Scientist: The binder covers a surface of Protein ninG made of helices, neighbouring loops and the start of the chain.

The target is: MNAYIRERDRHLPCVSCGTFDSAQWDAGHYRTTAAAPQLRFDERNIHKQCVVCNQYKSGNLVPYRVELINRIGQEAVDEIESNHSRHRWTVEECKAIKAEYQQKLKDLRNSRSEAA

The starting minibinder is: HANVTITVNEEQYDLLQDIVLDLIVDGDVAVLGGHTDRSRRVFGDQFPAIEDMFRALERNEDRLLAFLDSDELRTYEDFFDFLETLGFRIVRR

Colleague: Every structure and outcome here is computed rather than measured, by predicting the complex and assessing its interface.

Scientist: In the binder's first helix, I24 rests against target V91, C94 and K95. What does I24->W do?

Colleague: It ranks lower than the start. The candidate has no reliable placement, so crowding by the large ring is only a guess.

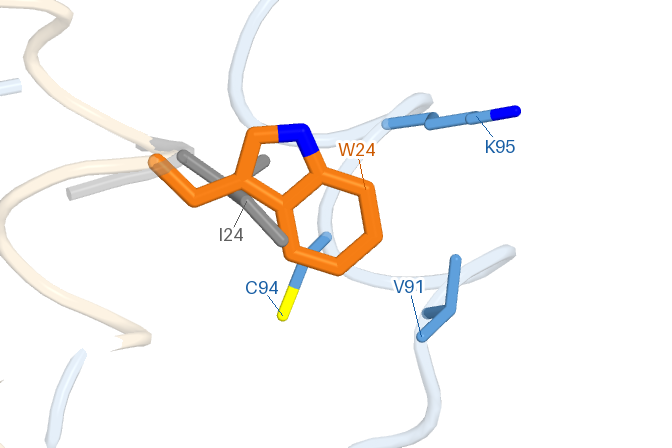
I24->W beside target V91, C94 and K95, with the old side chain gray, the new one orange and target residues blue. Dashes in these pictures mark polar contacts in a single prediction; the text counts only contacts that most of the models share.

Scientist: On that helix, D18 meets target R40 through packing, a salt bridge and a backbone hydrogen bond. What about D18->Q?

Colleague: The ranking hardly moves, so the start remains the current lead. Glutamine lies against R40 and hydrogen bonds to it, perhaps compensating for the lost charge.

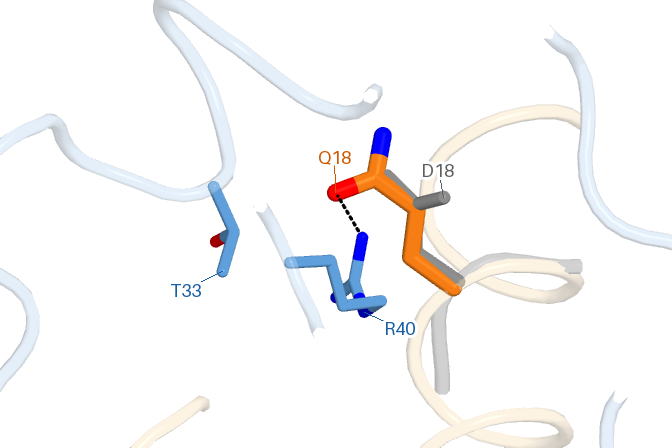
D18->Q with target T33 and R40.

Scientist: And L21->A/D26->Q? In the same helix, L21 contacts target R40, W89 and C94, while D26 hydrogen bonds to target N2 and the backbone of M1 and N2.

Colleague: This candidate ranks far higher and becomes the current lead. A21 sits against target F41, and Q26 keeps the hydrogen bonds. Binder D22 and Y76 gain packing with target R40 and T90, respectively. Less bulk may let the helix settle, but neither swap can take the credit alone.

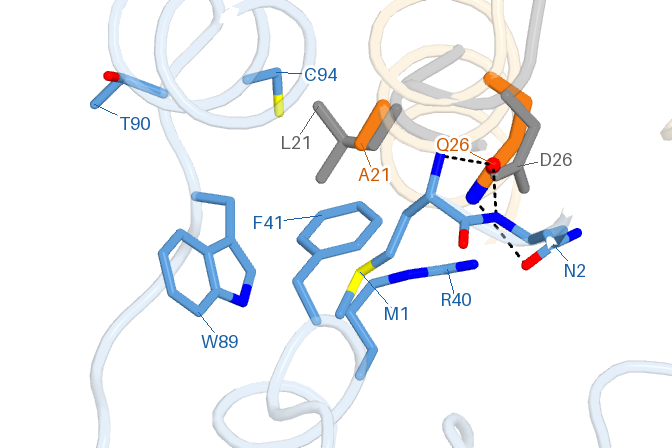
L21->A/D26->Q with target M1, N2, R40, F41, W89 and C94.

Scientist: Y76, in the binder's fourth helix, hydrogen bonds to the target's W89 backbone and lies along W89, T90 and V91. How does Y76->A fare?

Colleague: It is expected to hurt. Alanine only grazes V91, and probably costs both the ring's packing and the hydrogen bond.

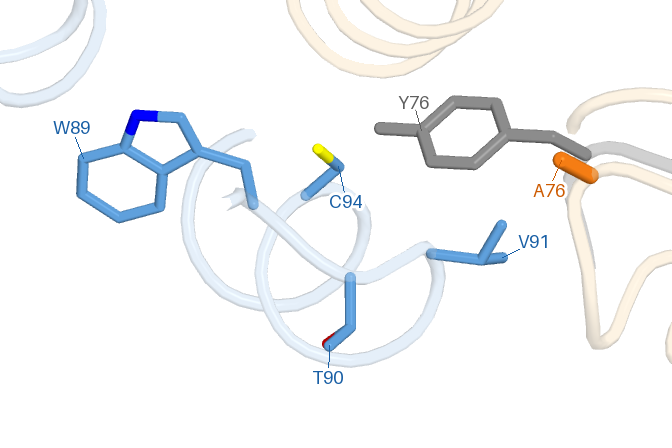
Y76->A with target W89, T90 and V91.

Scientist: What about Q26->A, where the binder hydrogen bonds to target M1 and N2?

Colleague: That ranks lower. Alanine scarcely reaches N2, and binder A21 and D22 lose their packing against target F41 and R40. Those hydrogen bonds may steady this end of the helix.

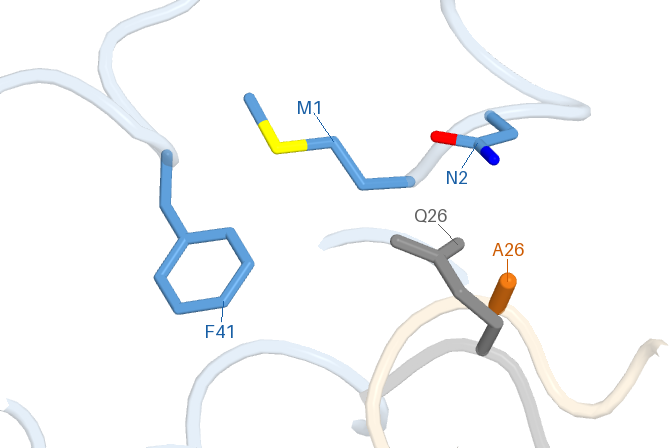
Q26->A with target M1, N2 and F41.

Scientist: Back at the binder aspartate that lies against target R40 and pairs with it, what does D18->E do?

Colleague: It is expected to help, and joins the current lead. Glutamate keeps only the salt bridge, binder D22 loses its packing against R40, and binder R38 now lies near that like charge. Longer reach may improve the bridge, though the contacts don't clearly explain the gain.

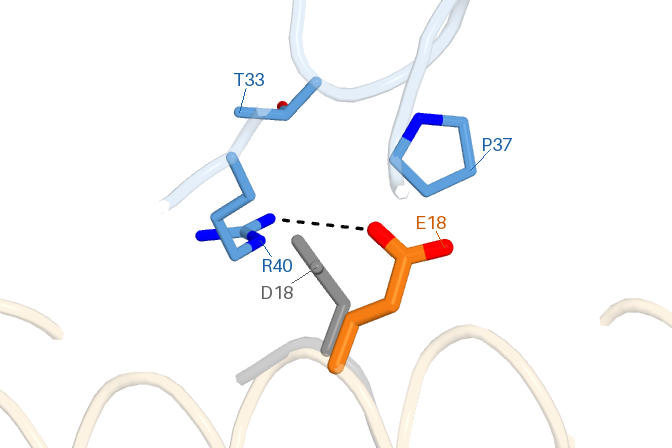
D18->E with target T33, P37 and R40.

Scientist: Binder A21 touches target F41, and Y76 engages target W89, T90 and V91. What happens with A21->S/Y76->L?

Colleague: The pair ranks far lower. Serine still meets F41, but leucine merely brushes V91. Binder Q17 picks up a hydrogen bond to the W89 backbone, while E18 loses its bridge to target R40. Removing tyrosine probably contributes, given the alanine result there.

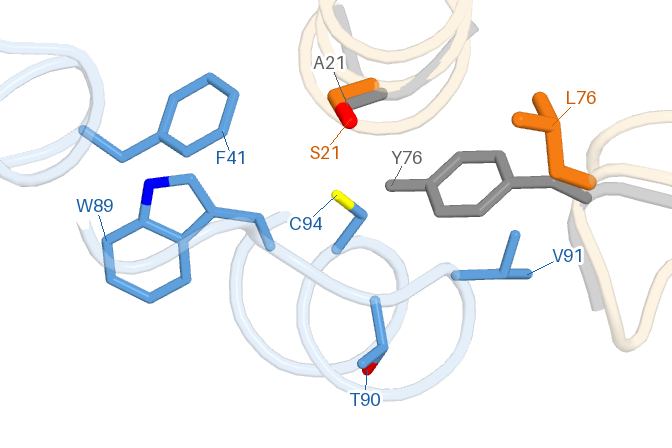
A21->S/Y76->L with target F41, W89, T90 and V91.

Scientist: In a binder loop, L73 leans on target V91 and K95, with a backbone hydrogen bond to K95. And L73->V?

Colleague: It ranks about level and isn't kept. Valine loses the packing but retains the hydrogen bond, suggesting that the backbone matters more here.

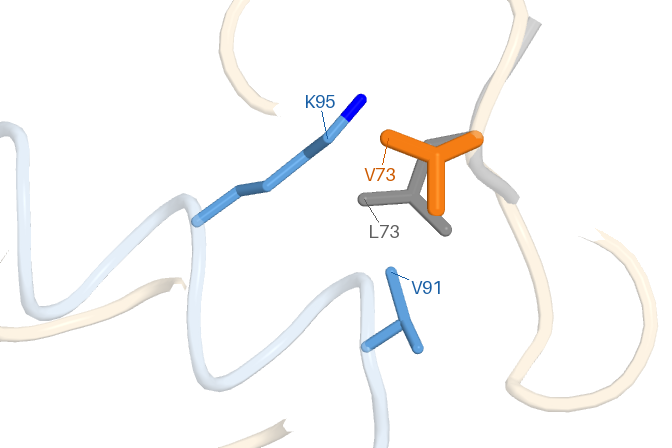
L73->V with target V91 and K95.

Scientist: What about D14->P/R93->Q? D14, in the binder's first helix, forms a salt bridge with target R88, while binder R93 has no lasting target contact.

Colleague: This ranks higher, and both swaps enter the current lead. Proline hardly touches R88, and Q93 finds no steady partner. The contacts don't explain the gain, and the two effects can't be separated.

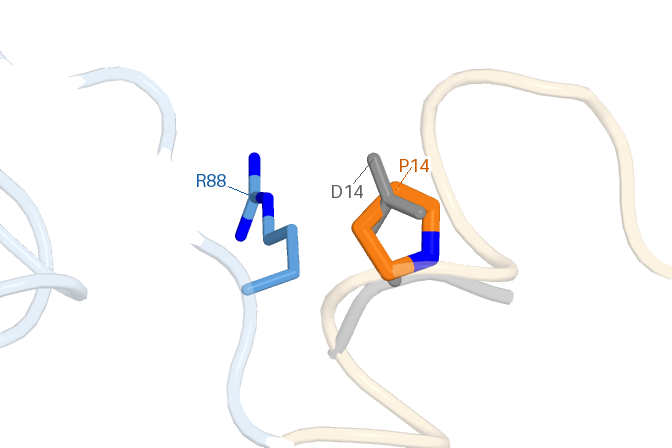
D14->P with target R88.

Scientist: Binder D22 forms a salt bridge with target R40, and binder loop residue R74 skims target V91 and E92. How does D22->I/R74->N compare?

Colleague: It is expected to hurt greatly. Isoleucine rests on R40 without pairing with its charge, while N74 stays peripheral. Binder A21 and Y76 lose packing with target F41 and T90. The missing bridge is a plausible cause, though either swap could matter.

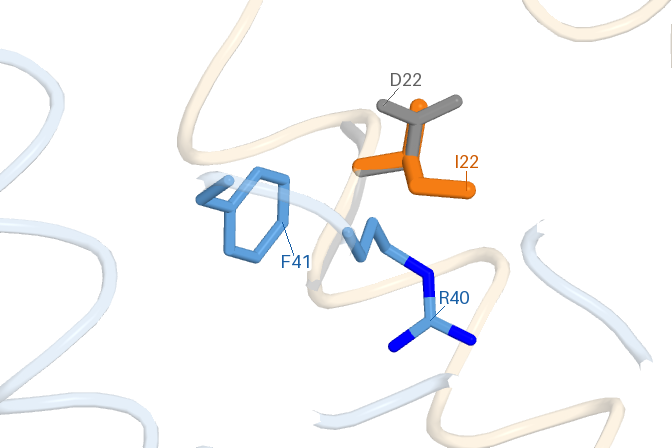
D22->I with target R40 and F41.

Scientist: And E18->W/L73->F? Binder E18 now bridges target R40 and R88, and L73 lies against target V91 and K95.

Colleague: That candidate ranks much lower. Tryptophan covers target T33, A34 and R40, and phenylalanine keeps leucine's contacts. The added packing probably can't replace the salt bridges.

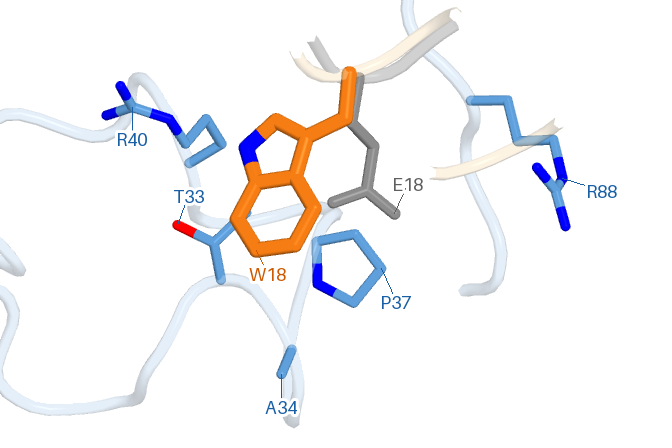
E18->W with target T33, A34, R40 and R88.

Scientist: What does A21->Q/I24->H do, where the binder's alanine meets target F41 and its isoleucine meets V91, C94 and K95?

Colleague: It ranks far below the current lead. Glutamine trades F41 for hydrogen bonds to target R40 and the W89 backbone, histidine loses V91, and binder L73 and Y76 shed some packing. Larger polar groups may fit this mostly nonpolar patch poorly.

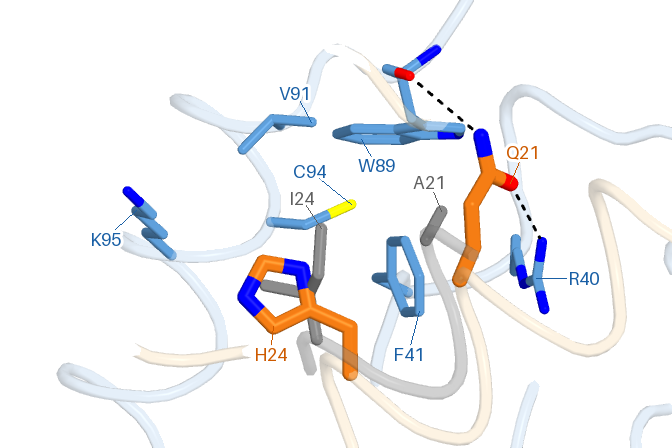
A21->Q/I24->H with target R40, F41, W89, V91, C94 and K95.

Scientist: Binder loop residue T75 lightly touches target V91. What about T75->I?

Colleague: The swap is expected to hurt a great deal. Isoleucine touches V91 just as lightly, while binder L73 loses packing with target K95 and E18 gains some with target T33. The loop may shift, but the direct contact explains little.

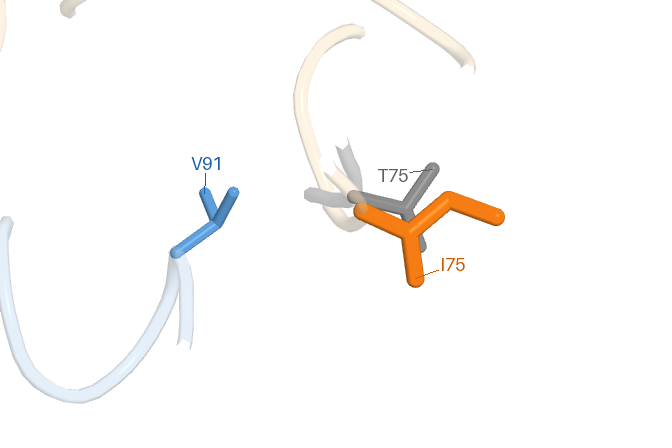
T75->I with target V91.

Scientist: And L73->F/Y76->L? The binder's leucine contacts target V91 and K95, and its tyrosine contacts W89, T90 and V91.

Colleague: Together they rank far lower. F73 preserves the old contacts, whereas L76 keeps just a faint touch on V91. Losing tyrosine is again the likelier cause.

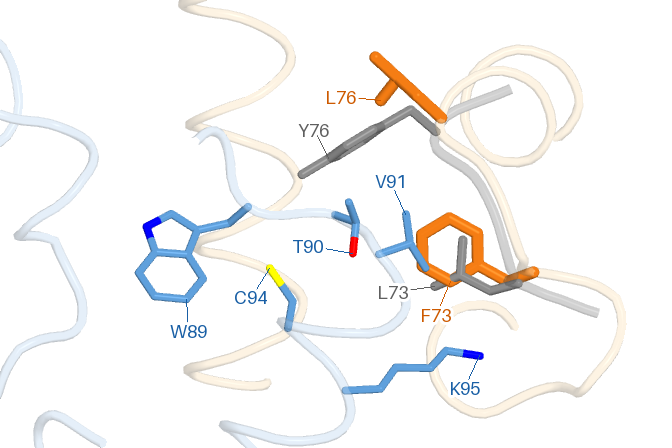
L73->F/Y76->L with target W89, T90, V91 and K95.

Scientist: D71, in the binder loop, grazes target K95. How does D71->E fare?

Colleague: No real change is expected, and the current lead stays. Glutamate also just grazes K95, so its extra length seems to add nothing.

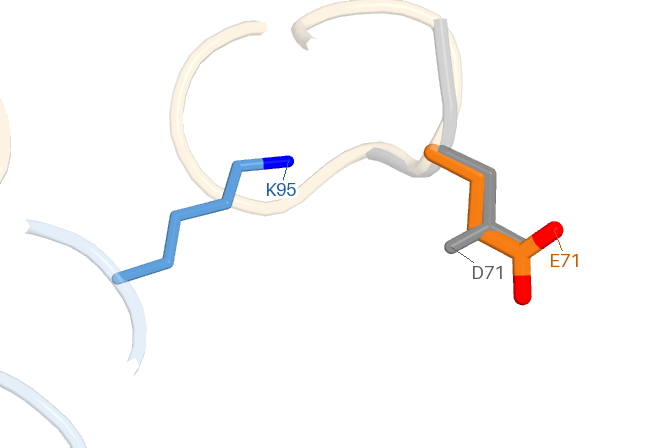
D71->E with target K95.

Scientist: What about I24->F, at the binder position facing target V91, C94 and K95?

Colleague: It ranks much lower. The ring keeps V91 and C94 but loses K95. Alongside the tryptophan result, that suggests shape matters here as well as hydrophobicity.

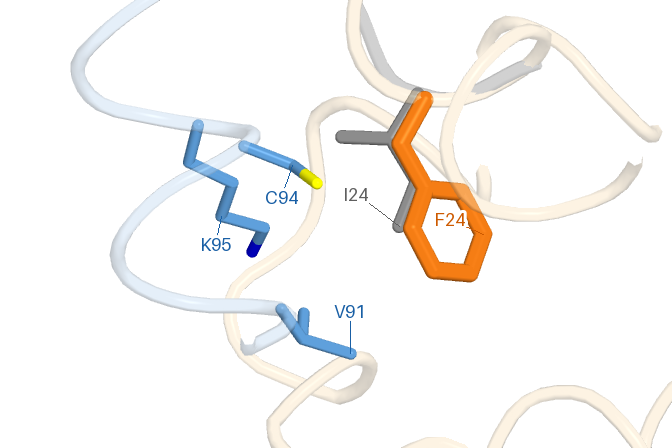
I24->F with target V91, C94 and K95.

Scientist: And D71->Q/R74->I? Binder D71 brushes target K95, and R74 brushes target V91 and E92.

Colleague: These are expected to hurt badly. No dependable arrangement emerges, so new contacts can't be read. The original charged residues might support the loop's shape.

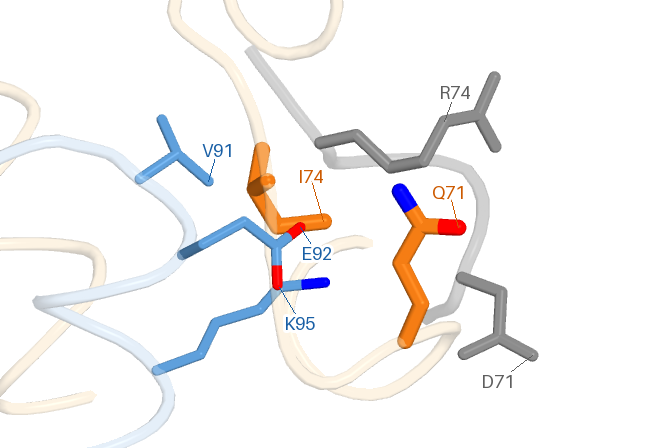
D71->Q/R74->I laid onto the current lead's pose, with target V91, E92 and K95.

Scientist: Binder D22 pairs with target R40, and Q26 hydrogen bonds to target M1 and N2. What comes of D22->W/Q26->M?

Colleague: The candidate ranks far lower. Tryptophan lies against target H29, R40 and F41, and methionine against M1 and N2. Both exchange polar bonds for packing, which probably leaves the target's polar groups less satisfied. Binder A21 also loses F41.

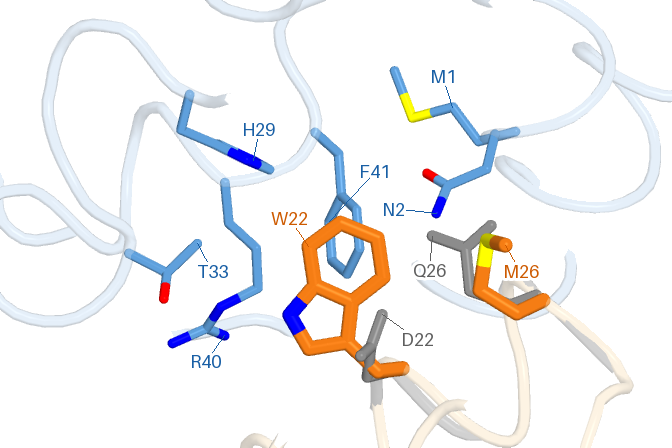
D22->W/Q26->M with target M1, N2, H29, R40 and F41.

Scientist: D69, in the binder's third helix, forms a salt bridge with target K98, while R74 skims target V91 and E92. What about D69->W/R74->V?

Colleague: It ranks much lower, and the binder's placement is uncertain. Losing the bridge may matter, but every candidate that replaces R74 also falls sharply, always with a second swap, so the cause stays open.

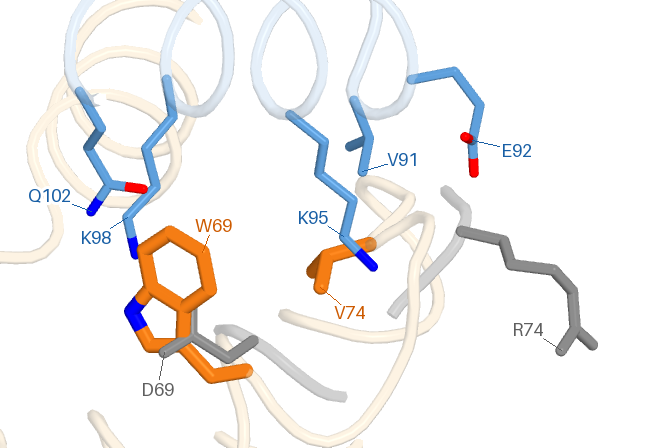
D69->W/R74->V laid onto the current lead's pose, with target V91, E92 and K98.

Scientist: Which design ranks highest overall?

Colleague: The one carrying D14->P/D18->E/L21->A/D26->Q/R93->Q, which ranks far above the start and has a confidently predicted interface.

Its sequence is: HANVTITVNEEQYPLLQEIVADLIVQGDVAVLGGHTDRSRRVFGDQFPAIEDMFRALERNEDRLLAFLDSDELRTYEDFFDFLETLGFRIVRQ

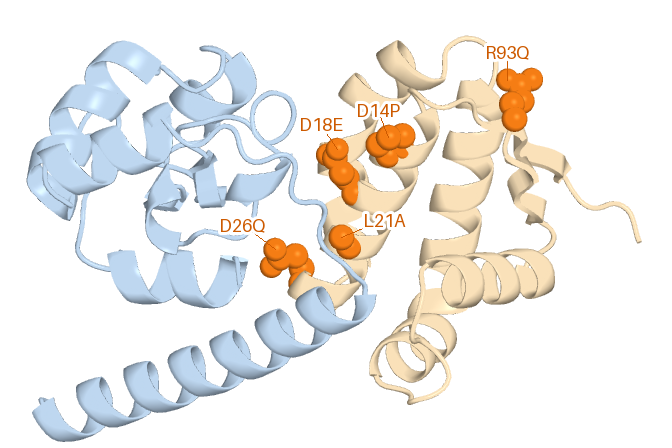
The whole final complex, with the target pale blue, the binder pale orange and side chains that differ from the start as orange spheres.

Scientist: So what does this target want from a binder?

Colleague: The predictions favor a first helix with compact nonpolar side chains flanked by polar ones. Small A21 meets target F41, branched I24 fits target V91, C94 and K95, and V25, never varied, meets target F41, C94 and I97. Acidic E18 and D22 pair with target R40, with E18 also reaching R88, while Q26 hydrogen bonds to target M1 and N2.

Further along the binder, they favor tyrosine at 76 for its packing and its bond to the target's W89 backbone. Binder D69 pairs with target K98, and the backbones of S70 and L73 hold target K95. That loop tolerates valine at 73 or glutamate at 71.

They argue against aromatic rings at binder position 24, alanine at 26 or 76, and isoleucine at 75. Less certainly, since those swaps come in pairs, they also disfavor replacing R74 or trading salt bridges and hydrogen bonds for hydrophobic bulk.